Mutating a minibinder against OpuBA

Our target is the bacterial choline transport ATP-binding protein OpuBA: MTLLQINNVSMQFAGSGKPSLQHVSYQVASGDFVILLGSNGSGKSSLLKLLHREYISHTGSIELMGKPVTHYSEAEFRRHVAVLNQDCEEALFPSLTLYENYLLMSHRQSLFTRHRSERAFLMEALQEFNPNLSHKLDLPVSQLSGGEKQTLALAFCLLQPPKILLLDEHTSALDPKTSAQIMRLTQAMITQHHMTCILTTHDLDIAMQYGNRILMLNEGRIQHMFDEQEKCRLTKEDLIRHYY

Our starting design is a helical minibinder of 94 residues: GLQDHFDNVDKLIQELKDIYASVPDEDLSDLLEMIGNFLEYIQDLKDTHKKAVRLQNNDQRALRRIDDFFARALAEVRAVQGLARRRRARARGQ

Folding the sequences together gives this model.
Amino acid sequence: MTLLQINNVSMQFAGSGKPSLQHVSYQVASGDFVILLGSNGSGKSSLLKLLHREYISHTGSIELMGKPVTHYSEAEFRRHVAVLNQDCEEALFPSLTLYENYLLMSHRQSLFTRHRSERAFLMEALQEFNPNLSHKLDLPVSQLSGGEKQTLALAFCLLQPPKILLLDEHTSALDPKTSAQIMRLTQAMITQHHMTCILTTHDLDIAMQYGNRILMLNEGRIQHMFDEQEKCRLTKEDLIRHYY
Amino acid sequence: GLQDHFDNVDKLIQELKDIYASVPDEDLSDLLEMIGNFLEYIQDLKDTHKKAVRLQNNDQRALRRIDDFFARALAEVRAVQGLARRRRARARGQ
């Protein structure tokens, strides 16, 4: 069913002679893993920032679960929409330990579900993401590798699963090997938890290899949309032809 | 402020410990385990807050989250006090 509805959205920064988005309409259903593909300046980052309410000034409408995103309280909205970008330290407190970050980022619902310590819960939960992190609970986050930090930030997003996860080029600051590892982890977690996700990228290999739909933006406009069946038949050469 | 919240939580935790000492273990065993895990959690949050302040990490995101967590923790402690009080009354009143 439709989870996110984007209706004829346009956006222009004050003083700019050029709109960042022009008449963008798109629907995201529960369970979709949409690759939002575009070059720098295509509007993909602007669109994502409207979706998680970092930007609020636009025409048209954006609805989440049938309700305008502007009608959610901040607390309500953050339970439904999680965002992770390439600078994972915006999501983390580097001078605090991994465990201290956990205490500040998430919480279990009530005392009556605390049949084990928070440490034991976190150690078990981290096994799905990176078993080595389960042994680093008392290590300051600043001492983790970039890949470990990004894995941790992703784990914190999923310990209280949102309705939709927004990934803003979240592996682009990593070396190619680590980026591939985090992308495989991202796909596995989305599949396992039946998550709805939008991932922005300019990398055609990521767009071909991950997700089940592609939304292509260029100069603030939708260029092409590929549903799951169309994406399944798509070649990289076909994507290059549509991209340009 | 936040120090007043910590003092209130400590007081309520001590009241829970007193209730725990006054009731036989077999009547409250699951509740005592949950209280123990909760005490560990609250102590860890206090220590995290003190560390964040000491490091001059005045990130208001962290401070707001700690405040919200303690408000919920106080509500849970009061619920546990009510449960423990009711179980103790049944043990004596029968």
């Amino acid at each position: 069913m439709t989870l996110l509805q984007i209706n004829n959205v346009s956006m222009q920064f004050a003083g700019s002679g050029k709109p960042s988005l022009q008449h963008v309409s798109y629907q995201v259903a529960s369970g979709d893993f949409v690759i939002l593909l575009g070059s720098n300046g295509s509007g993909k980052s602007s669109l994502l920032k409207l979706l998680h309410r970092e930007y609020i000034s636009h025409t048209g409408s954006i609805e989440l679960m049938g309700k305008p995103v502007t009608h959610y309280s901040e607390a309500e909205f953050r339970r439904h929409v999680a965002v992770l970008n390439q600078d994972c330290e915006e999501a983390l407190f580097p001078s605090l330990t991994l465990y201290e970050n956990y205490l500040l980022m998430s919480h279990r619902q009530s005392l009556f579900t605390r049949h084990r310590s928070e440490r034991a819960f976190l150690m078990e939960a981290l096994q799905e993401f990176n078993p080595n992190l389960s042994h680093k609970l008392d290590l300051p986050v600043s001492q983790l590798s970039g890949g470990e930090k990004q894995t941790l930030a992703l784990a914190f997003c999923l310990l209280q699963p949102p309705k939709i996860l927004l990934l803003d080029e979240h592996t682009s600051a990593l070396d190619p090997k680590t980026s591939a590892q985090i992308m495989r982890l991202t796909q596995a977690m989305i599949t396992q938890h039946h998550m709805t996700c939008i991932l922005t990228t300019h990398d055609l290999d990521i767009a071909m290899q991950y997700g089940n739909r592609i939304l292509m933006l260029n100069e603030g406009r939708i260029q092409h949309m590929f549903d799951e069946q169309e994406k399944c038949r798509l070649t990289k050469e076909d994507l290059i032809r549509h991209y340009y | 402020g936040l120090q007043d919240h910590f003092d209130n939580v400590d007081k309520l935790i001590q009241e829970l410990k007193d209730i725990y000492a006054s009731v036989p273990d077999e009547d409250l065993s699951d509740l005592l385990e949950m209280i123990g895990n909760f005490l560990e959690y609250i102590q860890d949050l206090k220590d995290t807050h003190k560390k964040a302040v000491r490091l001059q990490n005045n990130d208001q995101r962290a401070l707001r989250r700690i405040d919200d967590f303690f408000a919920r923790a106080l509500a849970e402690v009061r619920a546990v006090q009510g449960l423990a009080r009711r179980r103790r009354a049944r043990a004596r009143g029968q």

The site runs from about E90 to E118 of the target. The binder's second helix lies across target L96, Y99, E100, L103 and L104 and reaches the loop around R114. Its third helix meets target F93, L104, H107, L111 and F112. Every structure and every effect on binding here is a computed estimate, plausible but never measured. Each trial mutates the best design so far, the incumbent, and is compared with it. Mutations are always in the binder.

Trial 1. We begin with R61Y, and predicted affinity holds steady. The arginine, in the third helix, hydrogen-bonds to the backbone of target E90 and rests against F93. Tyrosine gives up both and only grazes L104, so those contacts seem dispensable. We keep the starting design.

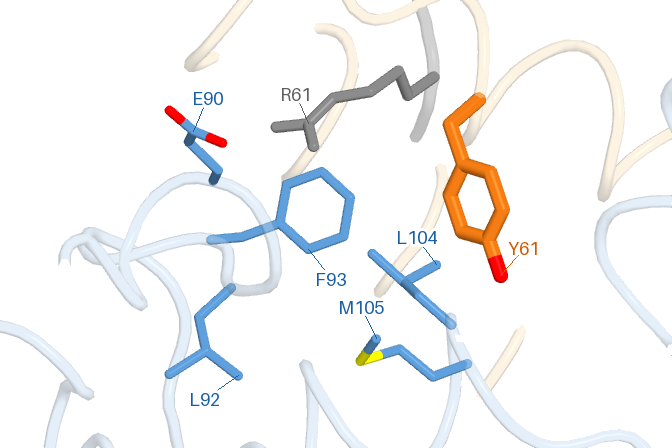
R61Y near target E90, F93 and L104, with the old side chain gray, the new one orange and target residues blue. These views use one predicted model apiece and draw its polar contacts as dashes; a bond that most other predictions lack is treated as absent in the text.

Trial 2. With K51A/A52F, predicted affinity falls, and the model cannot place the binder reliably. In the incumbent's second helix, K51 lies against target L96 and forms a salt bridge with E100, while A52 just brushes L96. Alanine cannot make that bridge, and phenylalanine may crowd its neighbors. Either could be responsible.

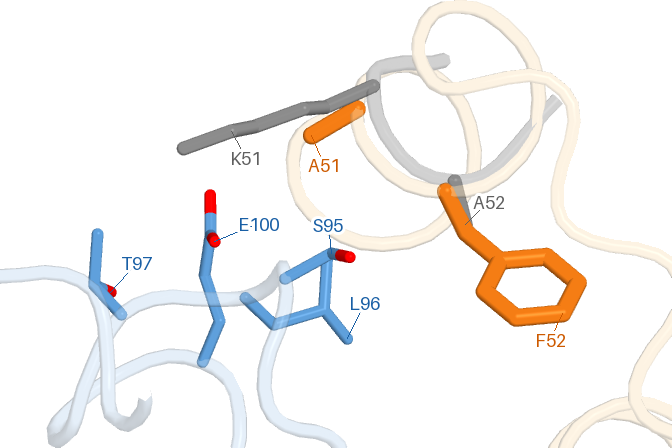
K51A/A52F beside target S95, L96 and E100.

Trial 3. D44E makes no real difference to predicted affinity. Both acids hydrogen-bond to target Y99 from the second helix, and the longer glutamate also reaches L103. Small gains and losses appear elsewhere. Apparently Y99 accepts a carboxylate at either length, and the incumbent stays.

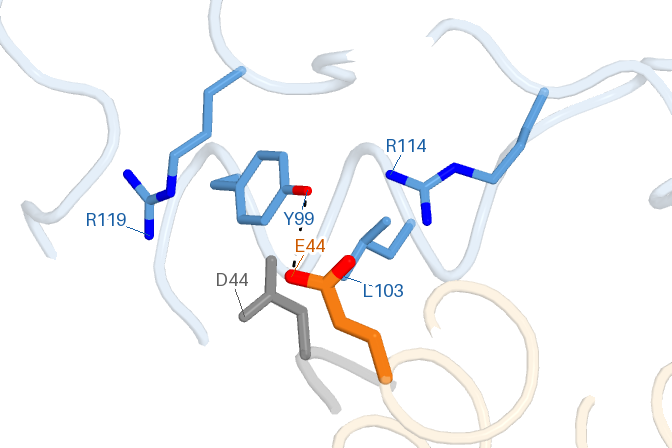
D44E with target Y99 and L103.

Trial 4. Predicted affinity falls with L55Q. This leucine, late in the second helix, makes only glancing contact with target S95 and L96, yet glutamine leaves the binding mode uncertain. Perhaps a nonpolar side chain steadies this end of the binder, but such light contacts explain little.

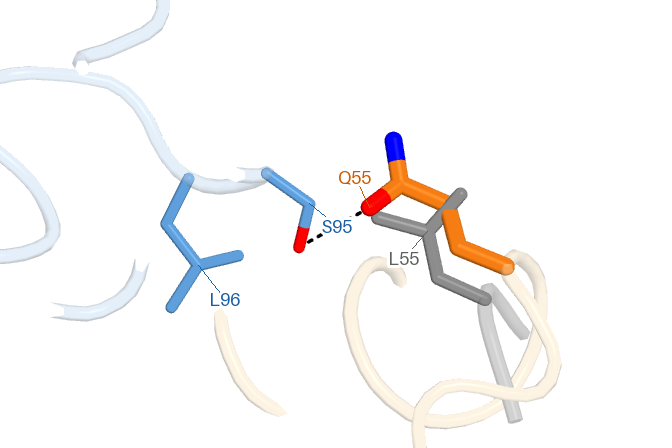
L55Q next to target S95 and L96.

Trial 5. Next comes E33G/L45F, and predicted affinity falls sharply, with no dependable arrangement of the complex. Both positions are in the second helix, where E33 skims target R114 and H115 and L45 skims L103. Glycine tends to destabilize helices, and phenylalanine may be too bulky beside L103. We cannot separate the two effects.

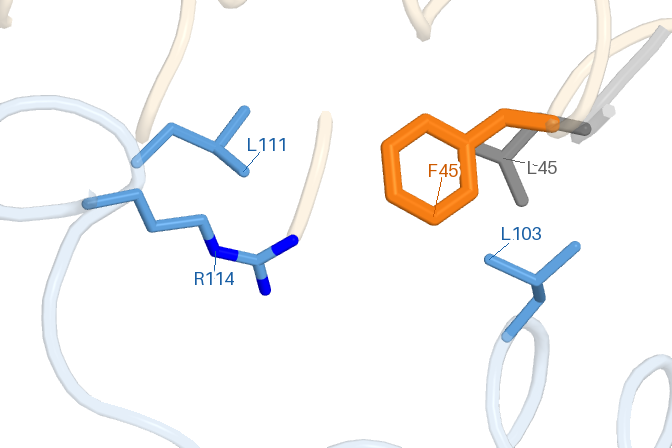
L45F among target L103, L111 and R114.

Trial 6. D59N lowers predicted affinity. The aspartate sits in the loop between the second and third helices, against target F93. Asparagine is nearly the same size, yet the binder no longer docks convincingly. The charge may help organize the loop, though the F93 contact alone does not tell us.

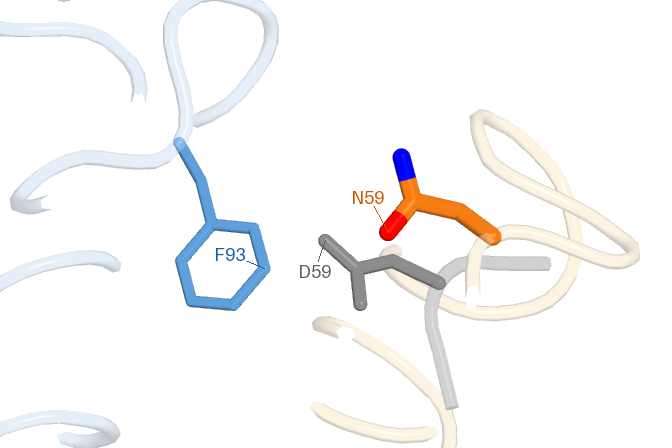
D59N beside target F93.

Trial 7. For D44H/D59Y, the fall in predicted affinity is large, and we get no trustworthy complex. Rings replace both the acid bonded to target Y99 and the acid beside F93. We have seen that changing D59 can hurt by itself, so we cannot pin this on the histidine.

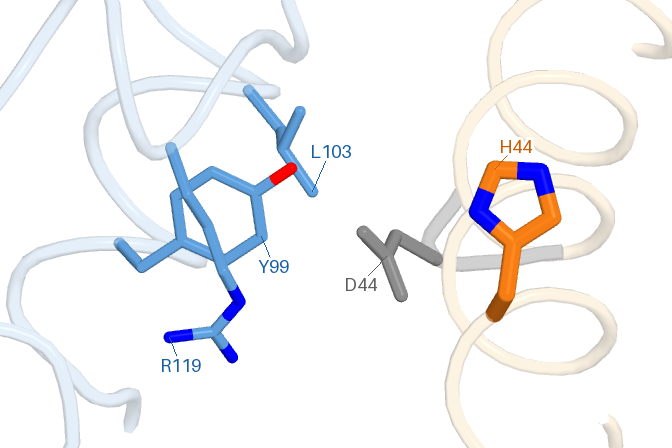
D44H near target Y99 and L103, with the variant laid onto the earlier design's pose.

Trial 8. E33L leaves predicted affinity about where it is. Leucine settles against target H115, which glutamate only skims. Meanwhile binder V80 picks up target F112, and binder N37 loses S117. A little nonpolar contact at this edge seems to buy nothing, so we keep E33.

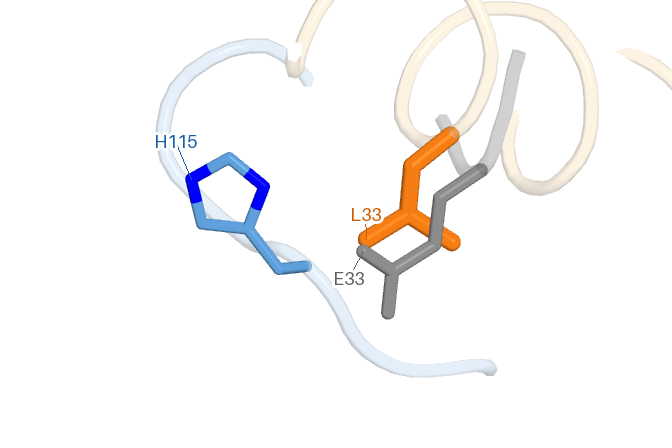
E33L against target H115.

Trial 9. Now take I42L: predicted affinity rises. Neither side chain at this second-helix position keeps contact with the target. The differences are elsewhere, as binder R72 gains a hydrogen bond to the backbone of target R108 and binder N37 leaves S117. Leucine favors helices more than the beta-branched isoleucine does, so the benefit may come through the binder's own fold. I42L is carried forward in the new incumbent.

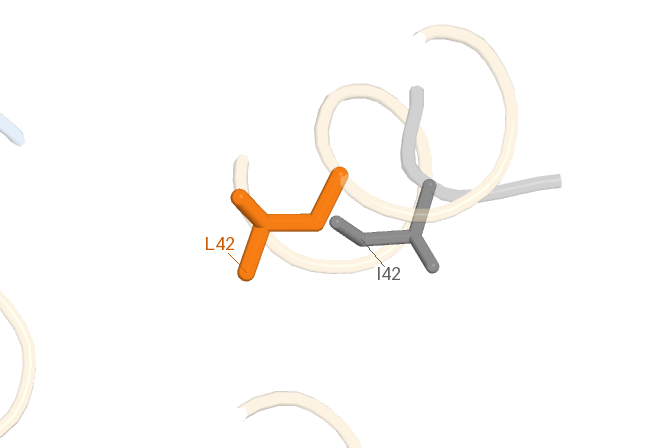
I42L, with no target residue close enough to be drawn.

Trial 10. With F38E, predicted affinity is essentially unchanged. The phenylalanine, in the second helix, leans on target L111. Glutamate keeps that contact, forms a salt bridge with R108, and both touches F112 and hydrogen-bonds to its backbone. That looks richer, but the cost of taking a charge out of water may cancel the gain. We keep F38.

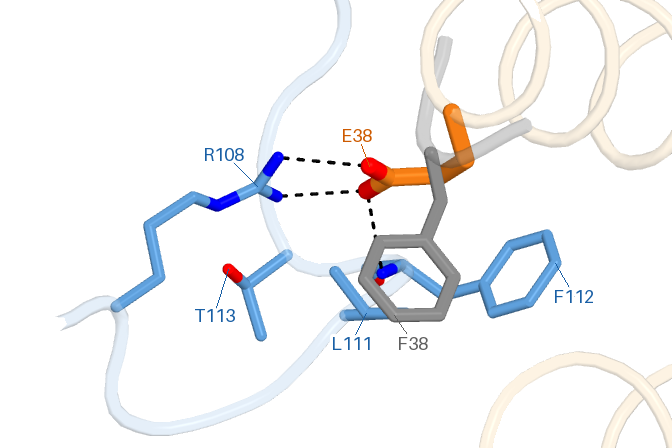
F38E with target R108, L111 and F112.

Trial 11. Predicted affinity falls steeply with T48R/N58H, and the binder's placement becomes unreliable. T48, in the second helix, nestles against target E100 and L104, while loop residue N58 has no lasting contact. You might expect arginine to pair with E100, but it may not fit where threonine does. The loop mutation could also contribute.

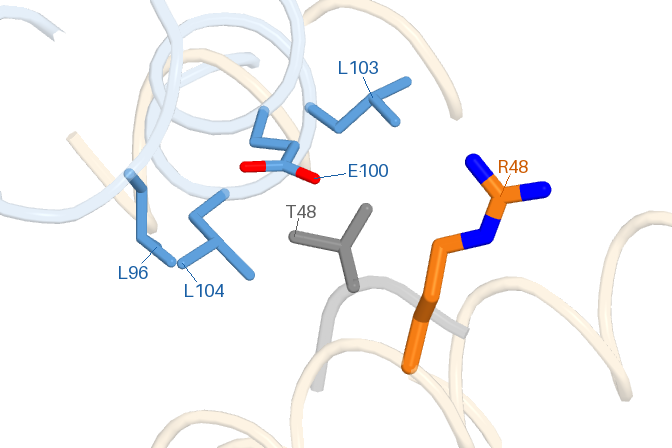
T48R near target E100, L103 and L104, with the variant laid onto the earlier design's pose.

Trial 12. E33Y/Y41W brings a fall in predicted affinity. The new tyrosine at 33 reaches target H115 and R116. But Y41, in the middle of the second helix, touches target L103, R108 and E118, and tryptophan retains only E118. Binder R61 and R72 also lose their backbone hydrogen bonds to the target. Since position 33 tolerates leucine, the larger ring at 41 is the likelier cause, though it is not tested alone.

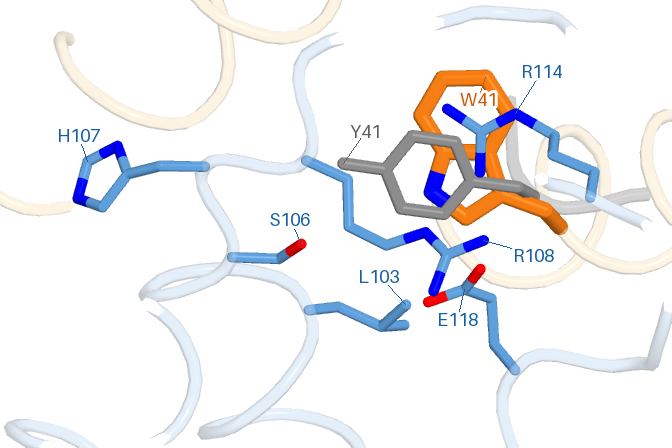
Y41W among target L103, R108 and E118.

Trial 13. When we try N58D/E76Q, predicted affinity falls. Position 58 stays clear of the target either way. In the third helix, E76 hydrogen-bonds to the backbone of target L111, whereas glutamine only rests against that residue. The lost bond is a reasonable suspect, but so is an extra charge in the binder's loop.

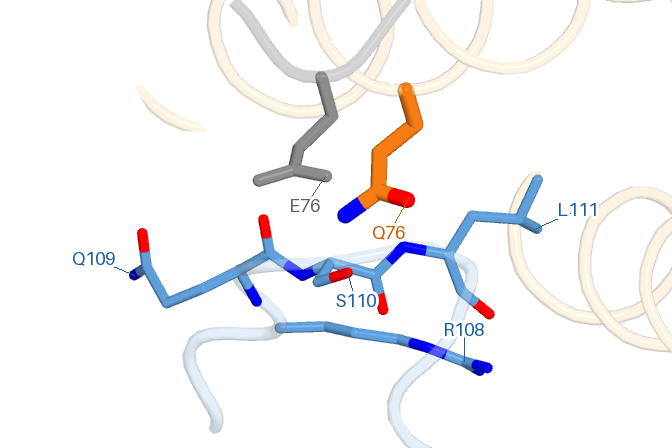
E76Q beside target S110 and L111.

Trial 14. E76H, on its own, lowers predicted affinity. Histidine touches target Q109 and L111, but its hydrogen bond goes to the backbone of R108 instead of L111. Binder R72 loses its own bond to R108, and binder H49 and R65 lose interactions with target L104. Both replacements for E76 give up the L111 bond, which suggests that it matters in this arrangement.

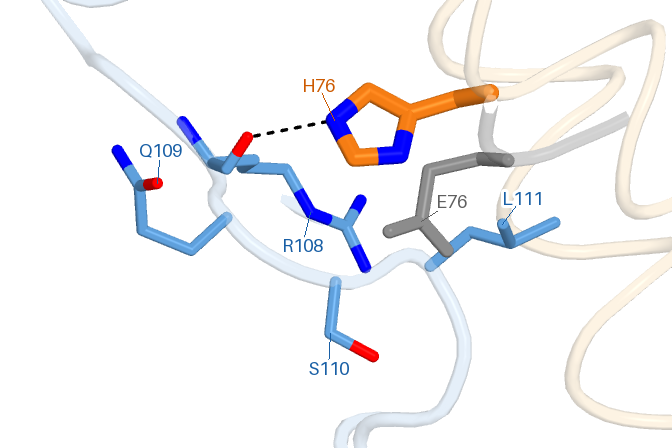
E76H with target R108, Q109 and L111.

Trial 15. Under D68P/R72L, predicted affinity hardly moves. Position 68 makes no steady contact, and a proline within the third helix is surprisingly well tolerated. Leucine at 72 trades the arginine's contact with target H107 and its bond to the R108 backbone for a contact with Q109. That makes the bond a doubtful explanation for the benefit of I42L. The incumbent stays.

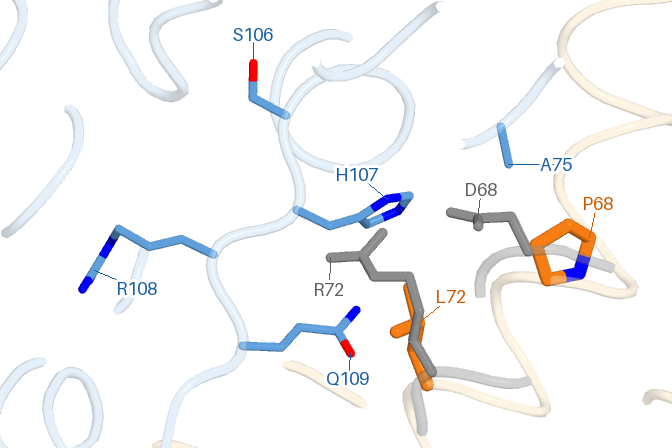
D68P/R72L near target H107, R108 and Q109.

Trial 16. N57Y keeps predicted affinity level. This loop position goes from no lasting contact to lying along target F93, P94, S95 and L96, with hydrogen bonding to S95, including its backbone. But binder R61 lets go of target L92 and F93, and binder H49 leaves L104. We seem to be exchanging one grip for another, and N57 remains.

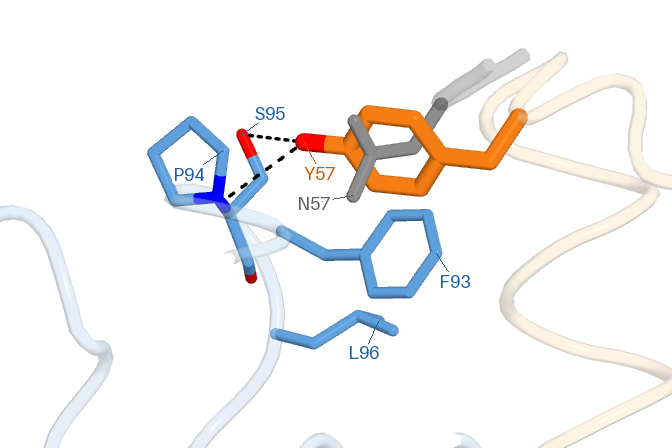
N57Y along target F93, P94, S95 and L96.

Trial 17. Predicted affinity is much the same with R65M. From the third helix, arginine touches target L104 and M105 and hydrogen-bonds to the L104 backbone. Methionine loses the bond and lies against F93 and L104. Nonpolar contact apparently serves about as well here, and the incumbent is unchanged.

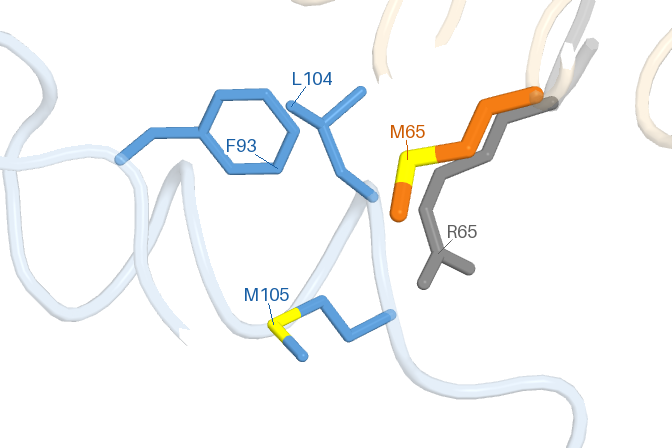
R65M with target F93, L104 and M105.

Trial 18. With I19E/M34R, predicted affinity rises sharply, and the binder shifts on the target. Position 19, in the first helix, has no steady target contact before or after. M34, in the second, lies against target L111, F112 and H115, whereas arginine only grazes T113, R114 and H115. Binder R61 loses its hold on target L92 and F93, and binder R65 loses its bond to L104. In exchange, binder H5 in the first helix meets target L104 and hydrogen-bonds to the backbones of L103 and S106. Replacing nonpolar residues with charged ones may disfavor the old arrangement and let the first helix engage, but neither mutation is tested alone. Both are carried forward.

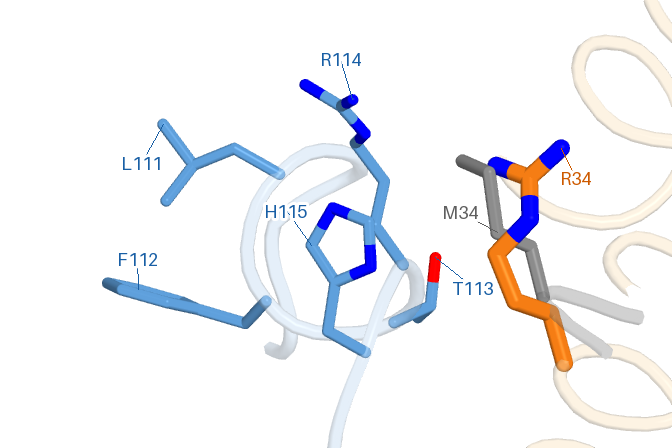
M34R beside target L111, F112, T113, R114 and H115.

The best design overall carries I19E/M34R/I42L. Its predicted affinity is far above that of the start, and its interface is modelled with confidence. Here is its sequence: GLQDHFDNVDKLIQELKDEYASVPDEDLSDLLERIGNFLEYLQDLKDTHKKAVRLQNNDQRALRRIDDFFARALAEVRAVQGLARRRRARARGQ

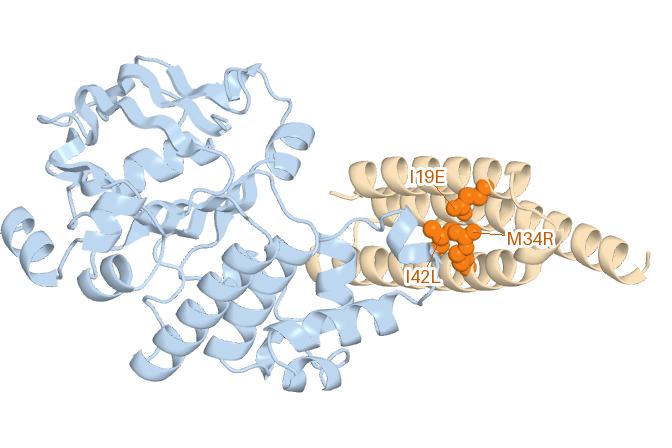
The whole final complex, with the target pale blue, the binder pale orange and the side chains that differ from the start as orange spheres.

So what does this target want? The predictions favor a second helix that fits closely against the target's surface from L96 to L104. Binder K51 supplies a positive charge for target E100, and an acid at 44 bonds to Y99. A compact T48 lies against target E100 and L104, with binder L45 covering L103 and binder H49 beside L104. Binder Y41 spans target L103, R108 and E118, and binder N37 reaches S117.

The favored arrangement also uses the first helix. Polar binder residues H5 and N8 bond to the target backbone, H5 at L103 and S106 and N8 at R108, while binder L12 and E15 lie against target S110. These positions are never mutated, so their roles are inferred from the structure. Away from the main contacts, the predictions favor leucine at 42, and glutamate at 19 together with arginine at 34.

They argue against L55Q, D59N and E76H, although those are tested only before the binder shifts. With less certainty, because the mutations come in pairs, they discourage bulkier side chains at 41, 45, 48 and 52, and losing the charge at 44 or 51. And extra contacts at 33, 38 or 57 do not in themselves raise predicted affinity.